The starting design is a 68-residue, three-helix minibinder against a YbjN domain-containing protein from a Chloroflexota bacterium. Its first helix lies across the target's strands, its second sits by a strand and neighboring loop, and its third rests against the target's N-terminal helix.

Target sequence: MLSHLRAQHRAIEKGIKAIDTYLGRVSKGAKLDERGRCRLQYENVGLIVLVIPDHNIVIFKTFINFLPDPASGKLLPLYYHLLDMSDEPETGLAYFAIVAAEELGAEKDIISVETKRPIADISFEEFITCVRAVGEVANRWMERLEKEFEAPRVP

Starting binder sequence: SWEDYFDRWAGGPDDDEDSISASYVLARRARRAGRRARTSRDPRERRRALRRYYALLLKLYLGIDLLR

Folding the sequences together gives this model.
């Protein structure tokens, strides 16, 4: 009851402190801001780390491409491709997602690459694996999605 | 820019209970209350801080609002 709630909170707080430590290891001066967020750079893409304590998750996420113009005829082939790629071992822990334009203040929905892990008991090895998985998939596909599916890159 | 989209996706304004950032803010408030409950030299302040700590944990993890 209350003891379970305290234990859960302690595990999550310990995980948050660990994530701050891991951020500092991968990028000098990096730490979670007042809202539990941090920006990282992985090669040519920006990457977001976001901590959501009540769900016990940390999210690793990028925004790589806008959806193509519906009139292009490329939407269905693109969706199929993204789902197919998410089934491949090469994407590792990462998967593709669509983020609604309204959530971002954008004119078009945005393709993201992301993964999630529990905050509690997250190790540095898990943390860095998530950063690499999301960053590598994003770097591999950002230009290709633009060229093959007419999906403009997010600037 | 992608930075602008990052700020909007994760940084919804203020203390909306359903916003992604609200959870982390509550967690920070709970940490502060717990620290006060452990370290305050005034027994009455320790008791008030402990009540606030549990109220924040109930709100954060169970959605139960005892702070009215």

All structures and binding outcomes here are computed, and none has been checked by experiment. Residues belong to the binder unless marked as the target's.

## Mutant 1: Y5E+A10Q+L58K

Problem: In helix 1, Y5 nestles among target F63, F66, L104 and I110, and A10 meets target R37 and L50. In helix 3, L58 touches target L5. Would Y5E+A10Q+L58K mature affinity?

Solution: No, it severely erodes predicted affinity, leaving no reliable pose. Burying a charge in Y5's hydrophobic surroundings is a plausible cause, though the edits are not separated here.

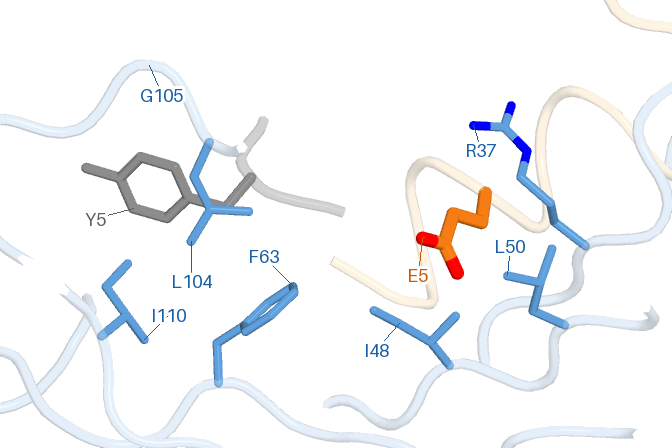
Y5E overlaid on the earlier pose near target F63, L104 and I110, with the old side chain gray, the new orange and target residues blue. Dashes in these pictures mark polar contacts in a single prediction; the text goes by what most predictions agree on, which may be fewer bonds.

## Mutant 2: A27W

Problem: A27, in helix 2, touches only target P53. Is binding lost with A27W?

Solution: No, predicted binding is gained, and this becomes the baseline. W27 keeps target P53 and reaches target H9, E13 and I16. The broad ring probably fills space that alanine leaves empty, outweighing losses such as D7's salt bridge to target R37.

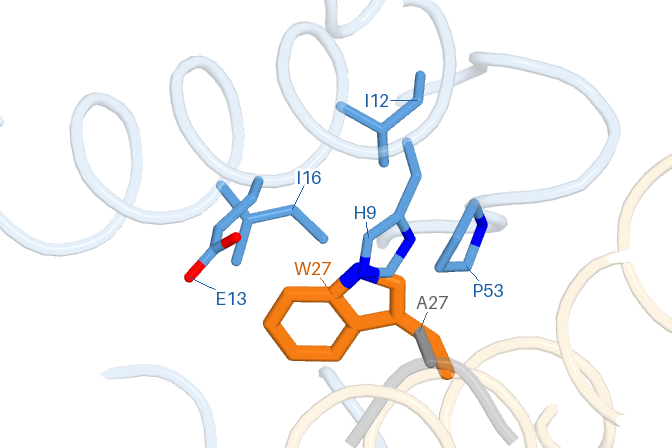
A27W beside target H9, E13, I16 and P53.

## Mutant 3: R41T

Problem: R41 sits in a loop without lasting target contact. Should we expect R41T to leave binding intact, or change it?

Solution: Leave it intact, by prediction. Threonine makes no lasting contact either, which likely explains the tie. The baseline keeps R41.

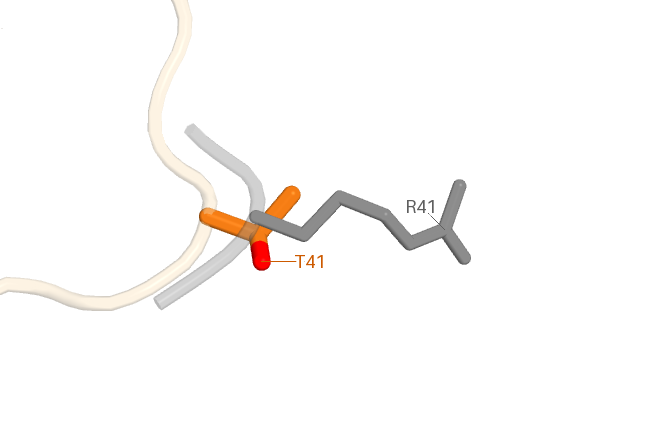
R41T, with no target residue near enough to draw.

## Mutant 4: R8Y+G11F+L62I

Problem: In helix 1, R8 rests on target L104 and G11 grazes target R35 and R37. In helix 3, L62 skims target M1 and L5. Does R8Y+G11F+L62I tend to improve or spoil binding?

Solution: It tends to spoil predicted binding. Y8 spreads over target E103, L104 and G105, F11 meets target R35, R37 and L50, and I62 settles on target L5. These added contacts do not explain the decline.

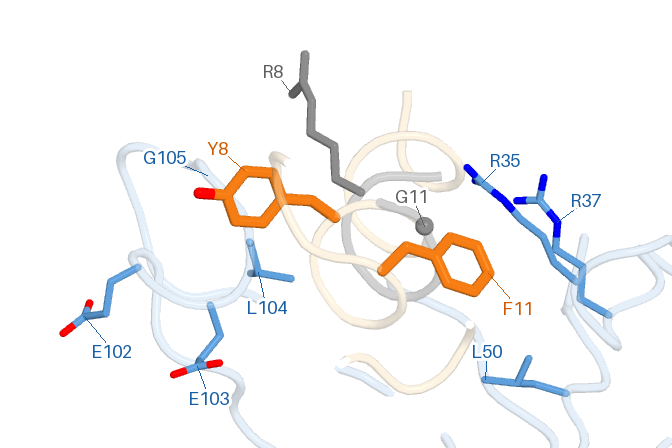
R8Y+G11F near target R35, R37, L50, E103 and L104.

## Mutant 5: W27E

Problem: W27 spans target H9, E13, I16 and P53. If W27E were built, would it beat the baseline?

Solution: Probably not; it is predicted to fall far short, with no dependable pose. Glutamate likely gives up the ring's packing while bringing negative charge toward target E13.

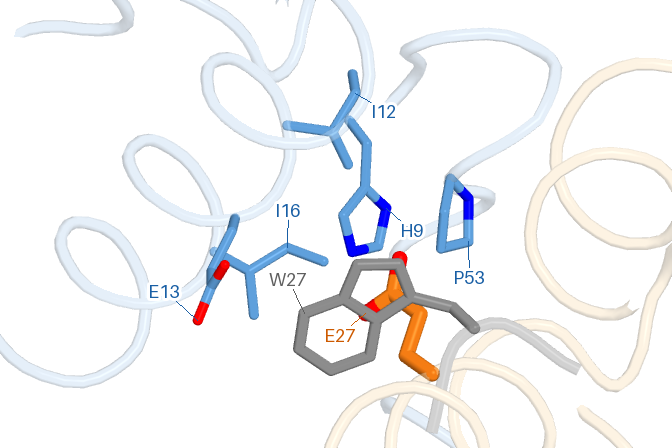
W27E overlaid on the earlier pose, with target H9, E13, I16 and P53.

## Mutant 6: E3D+S23L+Y24L

Problem: E3, in helix 1, touches target R39. In helix 2, S23 hydrogen-bonds to target D54, and Y24 lies against target I16, G36, V51 and P53. Would E3D+S23L+Y24L count as affinity-maturing?

Solution: No, computed affinity erodes sharply, and the binder's placement becomes uncertain. Leucine supplies neither serine's hydroxyl nor tyrosine's flat ring, so either helix 2 edit could be responsible.

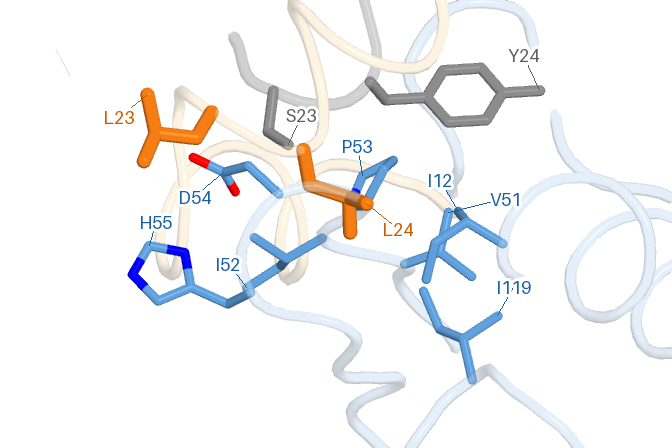
S23L+Y24L overlaid on the earlier pose near target V51, I52, P53 and D54.

## Mutant 7: P13D+Y24H+W27M

Problem: Loop residue P13 brushes target R35, while Y24 and W27 both contact target I16 and P53. Is binding lost with P13D+Y24H+W27M?

Solution: Yes, modelled binding declines steeply, and no convincing pose emerges. Shrinking both aromatics probably uncovers their shared hydrophobic patch, though losing proline could also loosen the loop.

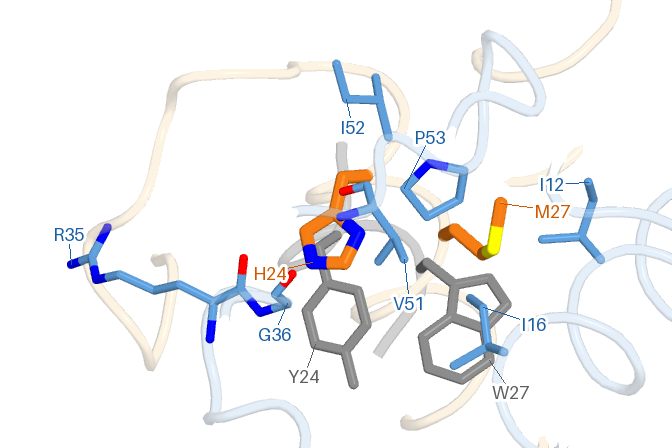
Y24H+W27M overlaid on the earlier pose near target I16, G36, V51 and P53.

## Mutant 8: Y53F

Problem: Y53, in helix 3, leans on target H9. Should we expect Y53F to leave binding intact, or change it?

Solution: Change it, much for the worse in the prediction, which offers no trustworthy pose. Only a hydroxyl is removed, suggesting that it matters, but Y53 shows no steady hydrogen bond to the target that would explain this.

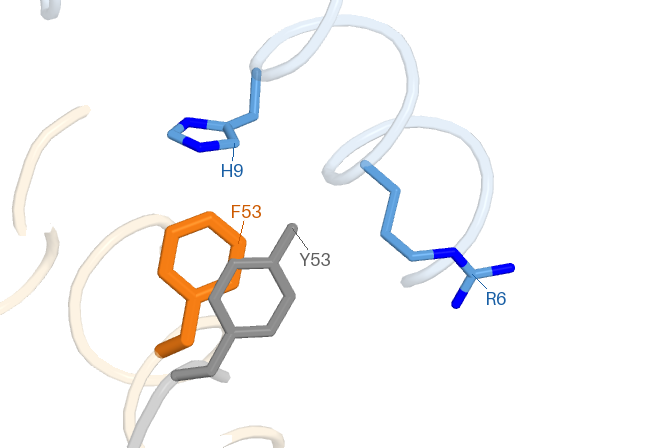
Y53F overlaid on the earlier pose beside target R6 and H9.

## Mutant 9: E3Y+S23F+Y61N

Problem: E3 touches target R39, and S23 bonds to target D54. In helix 3, Y61 contacts target L5, Q8 and D54 and hydrogen-bonds to target H9. Does E3Y+S23F+Y61N tend to improve or spoil binding?

Solution: It tends to spoil predicted binding badly, leaving the pose unresolved. Phenylalanine may crowd serine's site, and asparagine is probably too short to replace Y61.

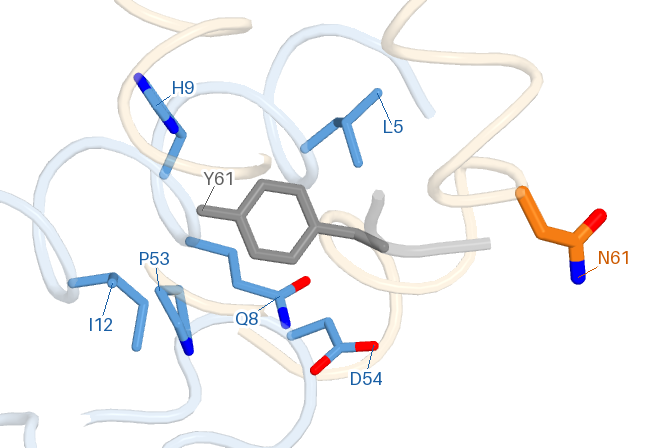
Y61N overlaid on the earlier pose among target L5, Q8, H9 and D54.

## Mutant 10: A10L+I20L+L57A

Problem: A10 contacts target R37, I20 in helix 2 covers target L50 and I52, and L57 in helix 3 meets target L5, R6 and H9. If built, would A10L+I20L+L57A beat the baseline?

Solution: Probably not; its computed binding falls far short, without a credible pose. All three residues stay hydrophobic, so shape is the likely problem: crowding at 10, altered branching at 20 or a cavity at 57.

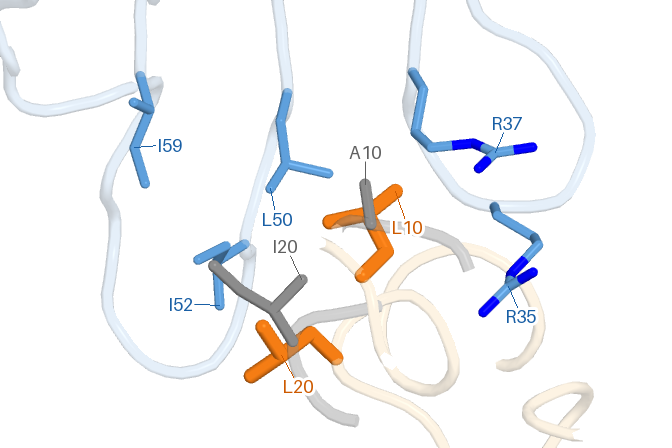
A10L+I20L near target R37, L50 and I52.

## Mutant 11: L58K

Problem: L58 rests against target L5. Would L58K alone mature affinity?

Solution: No, predicted affinity stays flat, and the baseline keeps leucine. K58 only grazes target L2 and L5, suggesting a tolerant edge position. Mutant 1's decline therefore probably comes from Y5E, A10Q or both.

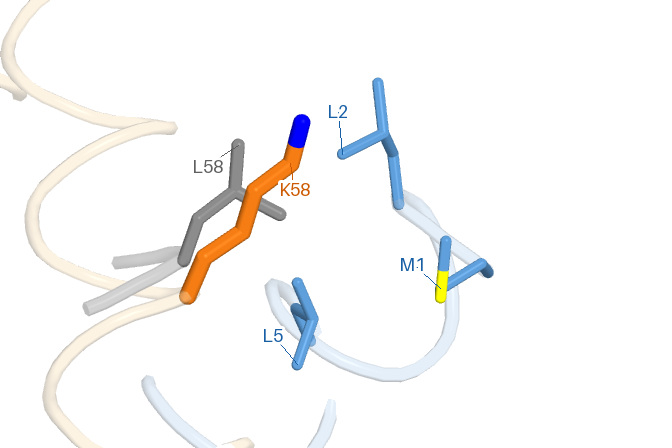
L58K beside target M1, L2 and L5.

## Mutant 12: E3I+V25W+Y54S

Problem: E3 touches target R39, and V25 in helix 2 skims target E34. Y54, in helix 3, contacts target L2 and hydrogen-bonds to target R6. Is binding lost with E3I+V25W+Y54S?

Solution: Yes, predicted binding declines. I3 still touches target R39 and W25 finds no stable partner, while S54 keeps target L2 but loses target R6. That lost packing and hydrogen bond are the likeliest cause.

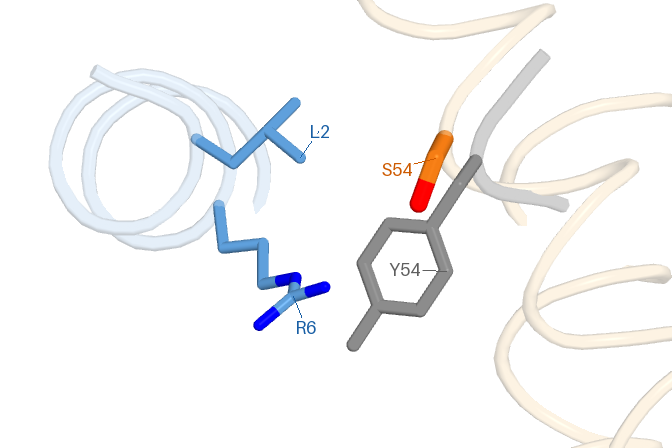
Y54S beside target L2 and R6.

## Mutant 13: L62F

Problem: L62 just reaches target M1 and L5. Should we expect L62F to leave binding intact, or change it?

Solution: Change it, for the worse, as modelled. F62 lies against target L5 and other contacts hold, so the cause is unclear; the ring may fit awkwardly.

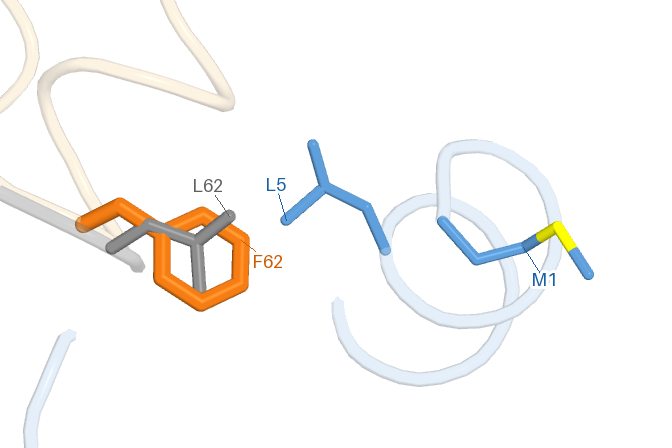
L62F beside target M1 and L5.

## Mutant 14: A30Q

Problem: A30, in helix 2, lightly touches target H9. Does A30Q tend to improve or spoil binding?

Solution: It tends to spoil computed binding. Q30 gains a hydrogen bond to target H9, but Y53 and L57 lose that histidine, and L58 loses target L5. The longer side chain seems to displace packing worth more than its new bond.

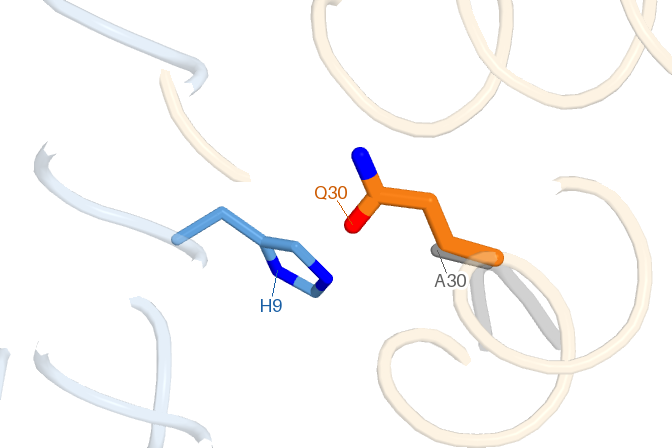
A30Q beside target H9.

## Mutant 15: E3Y

Problem: E3 lies against target R39. If E3Y were built alone, would it beat the baseline?

Solution: Probably not; they are predicted to be even, so E3 stays. Y3 keeps target R39 and adds target I48 without evident benefit. This points to S23F, Y61N or both as the trouble in mutant 9.

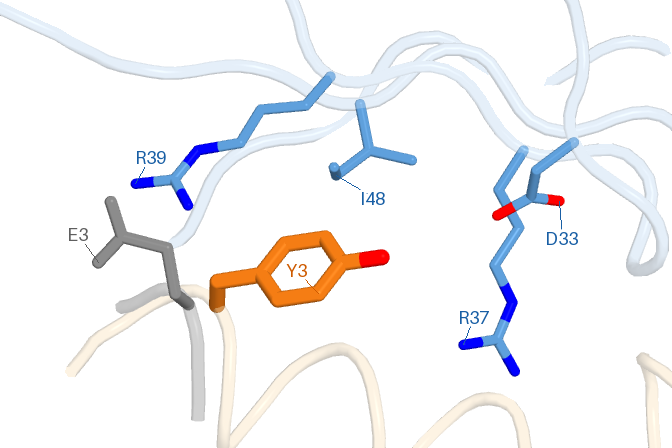
E3Y near target R37, R39 and I48.

## Mutant 16: G11F+S21G+L62I

Problem: G11 grazes target R35 and R37, S21 in helix 2 hydrogen-bonds to target R35, and L62 skims target M1 and L5. Would G11F+S21G+L62I be affinity-maturing?

Solution: Yes, it matures predicted affinity, and all three edits enter the baseline. F11 lies on target R35 and R37, G21 nearly releases target R35, and I62 contacts target L5. Nearby, F6 shifts from target R37 to target L50 and K61.

Aromatic rings pair well with arginine, and glycine may make room for that pairing. Mutant 4 shares G11F+L62I, so adding S21G, keeping R8 or both apparently makes the difference.

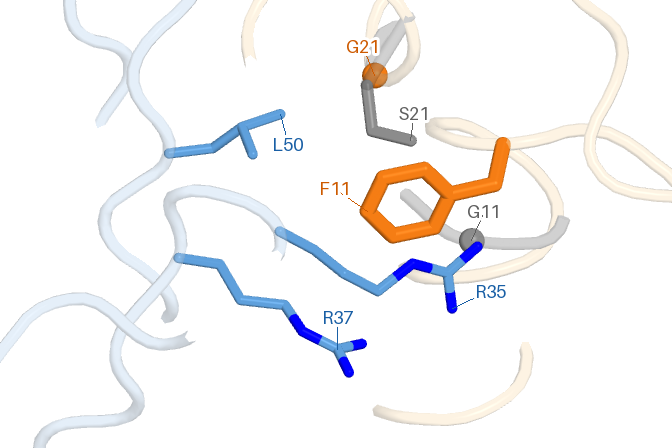
G11F+S21G near target R35, R37 and L50.

## Mutant 17: S23H

Problem: S23 touches target I52 and hydrogen-bonds to both backbone and side chain of target D54. Is binding lost with S23H?

Solution: Yes, predicted binding declines greatly. H23 still bonds to target D54 but loses the backbone bond and the contact with target I52. The site apparently needs a small hydroxyl-bearing residue, consistent with the mutants carrying leucine or phenylalanine here.

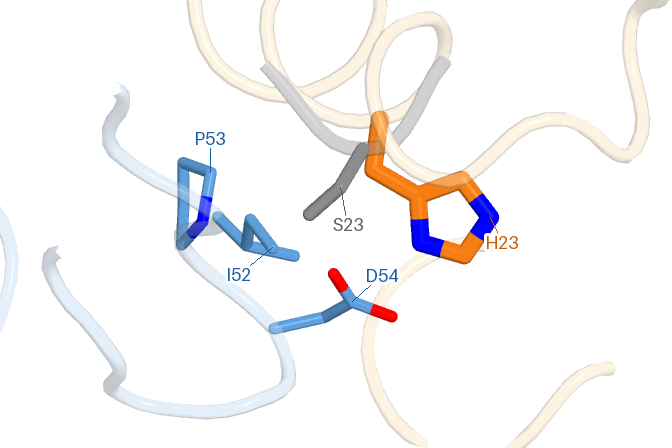
S23H beside target I52, P53 and D54.

## Mutant 18: F6E+R8Y+R28M

Problem: F6 covers target I48, L50, K61 and F63, and R8 touches target L104. In helix 2, R28 hydrogen-bonds to the backbone of target E34. Should we expect F6E+R8Y+R28M to leave binding intact, or change it?

Solution: Change it, for the worse, by prediction. E6 forms salt bridges with target R37 and R39 but leaves target L50 and K61. Y8 adds target E103 and G105, and M28 loses the backbone bond. The salt bridges may not repay these losses, and R8Y, shared with mutant 4, is also suspect.

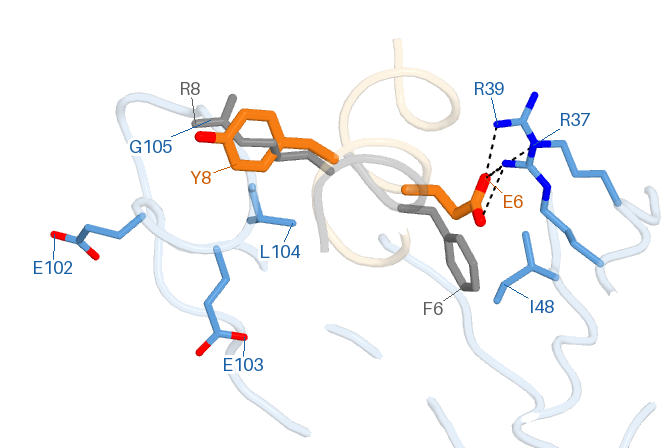
F6E+R8Y near target R37, R39, I48 and L104.

## Mutant 19: I20A

Problem: I20 rests on target I52. If I20A were built, would it beat the baseline?

Solution: Probably not; it is expected to fall short. A20 still touches target I52, but a methyl group likely buries less of this hydrophobic surface.

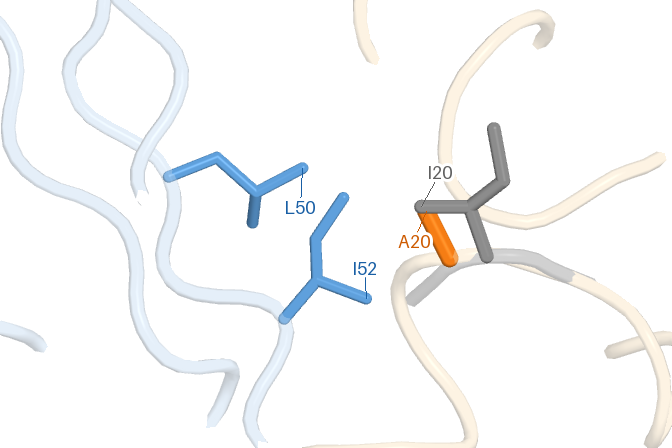
I20A beside target L50 and I52.

## The resulting design

The best design is mutant 16, carrying G11F+S21G+A27W+L62I relative to the start. Its predicted binding is far better than the starting design's, and its interface is modelled with confidence.

Final binder sequence: SWEDYFDRWAFGPDDDEDSIGASYVLWRRARRAGRRARTSRDPRERRRALRRYYALLLKLYIGIDLLR

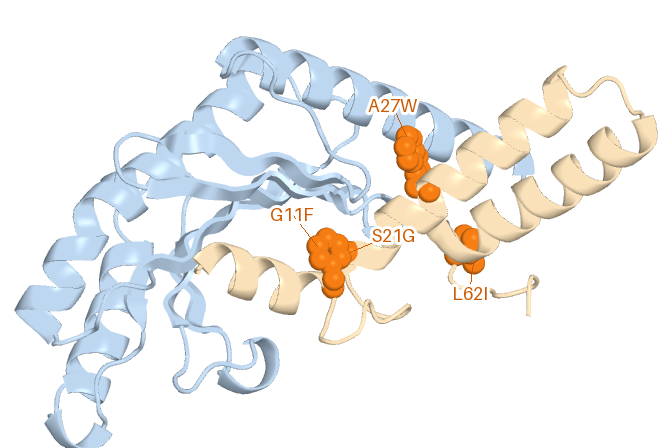
The final complex, with the target pale blue, the binder pale orange and side chains that differ from the start as orange spheres.

## What this target wants

On helix 1, the predictions favor aromatics over the target's strands: W2, Y5, F6 and W9 cover the surface around target I48, K61 and F63. F11 suits target R35 and R37 when accompanied by R8, G21 and I62. Mutants placing glutamate at 5 or 6 fare worse, although both carry other edits.

On helix 2, they favor a substantial hydrophobic residue at 20, serine at 23 for target D54, and large aromatics at 24 and 27 over target I16 and P53. Single edits support I20, S23 and W27, while Y24 is tested only in combination. Bulk at 23, negative charge at 27 and glutamine at 30 are best avoided.

On helix 3, they favor keeping Y53, Y54, L57 and Y61 against target L5, R6 and H9, and avoiding phenylalanine at 53 or 62. Positions 3, 41 and 58 tolerate the single edits tried. Throughout, the predictions favor side chains that fill open space while preserving the main packing and hydrogen bonds around them.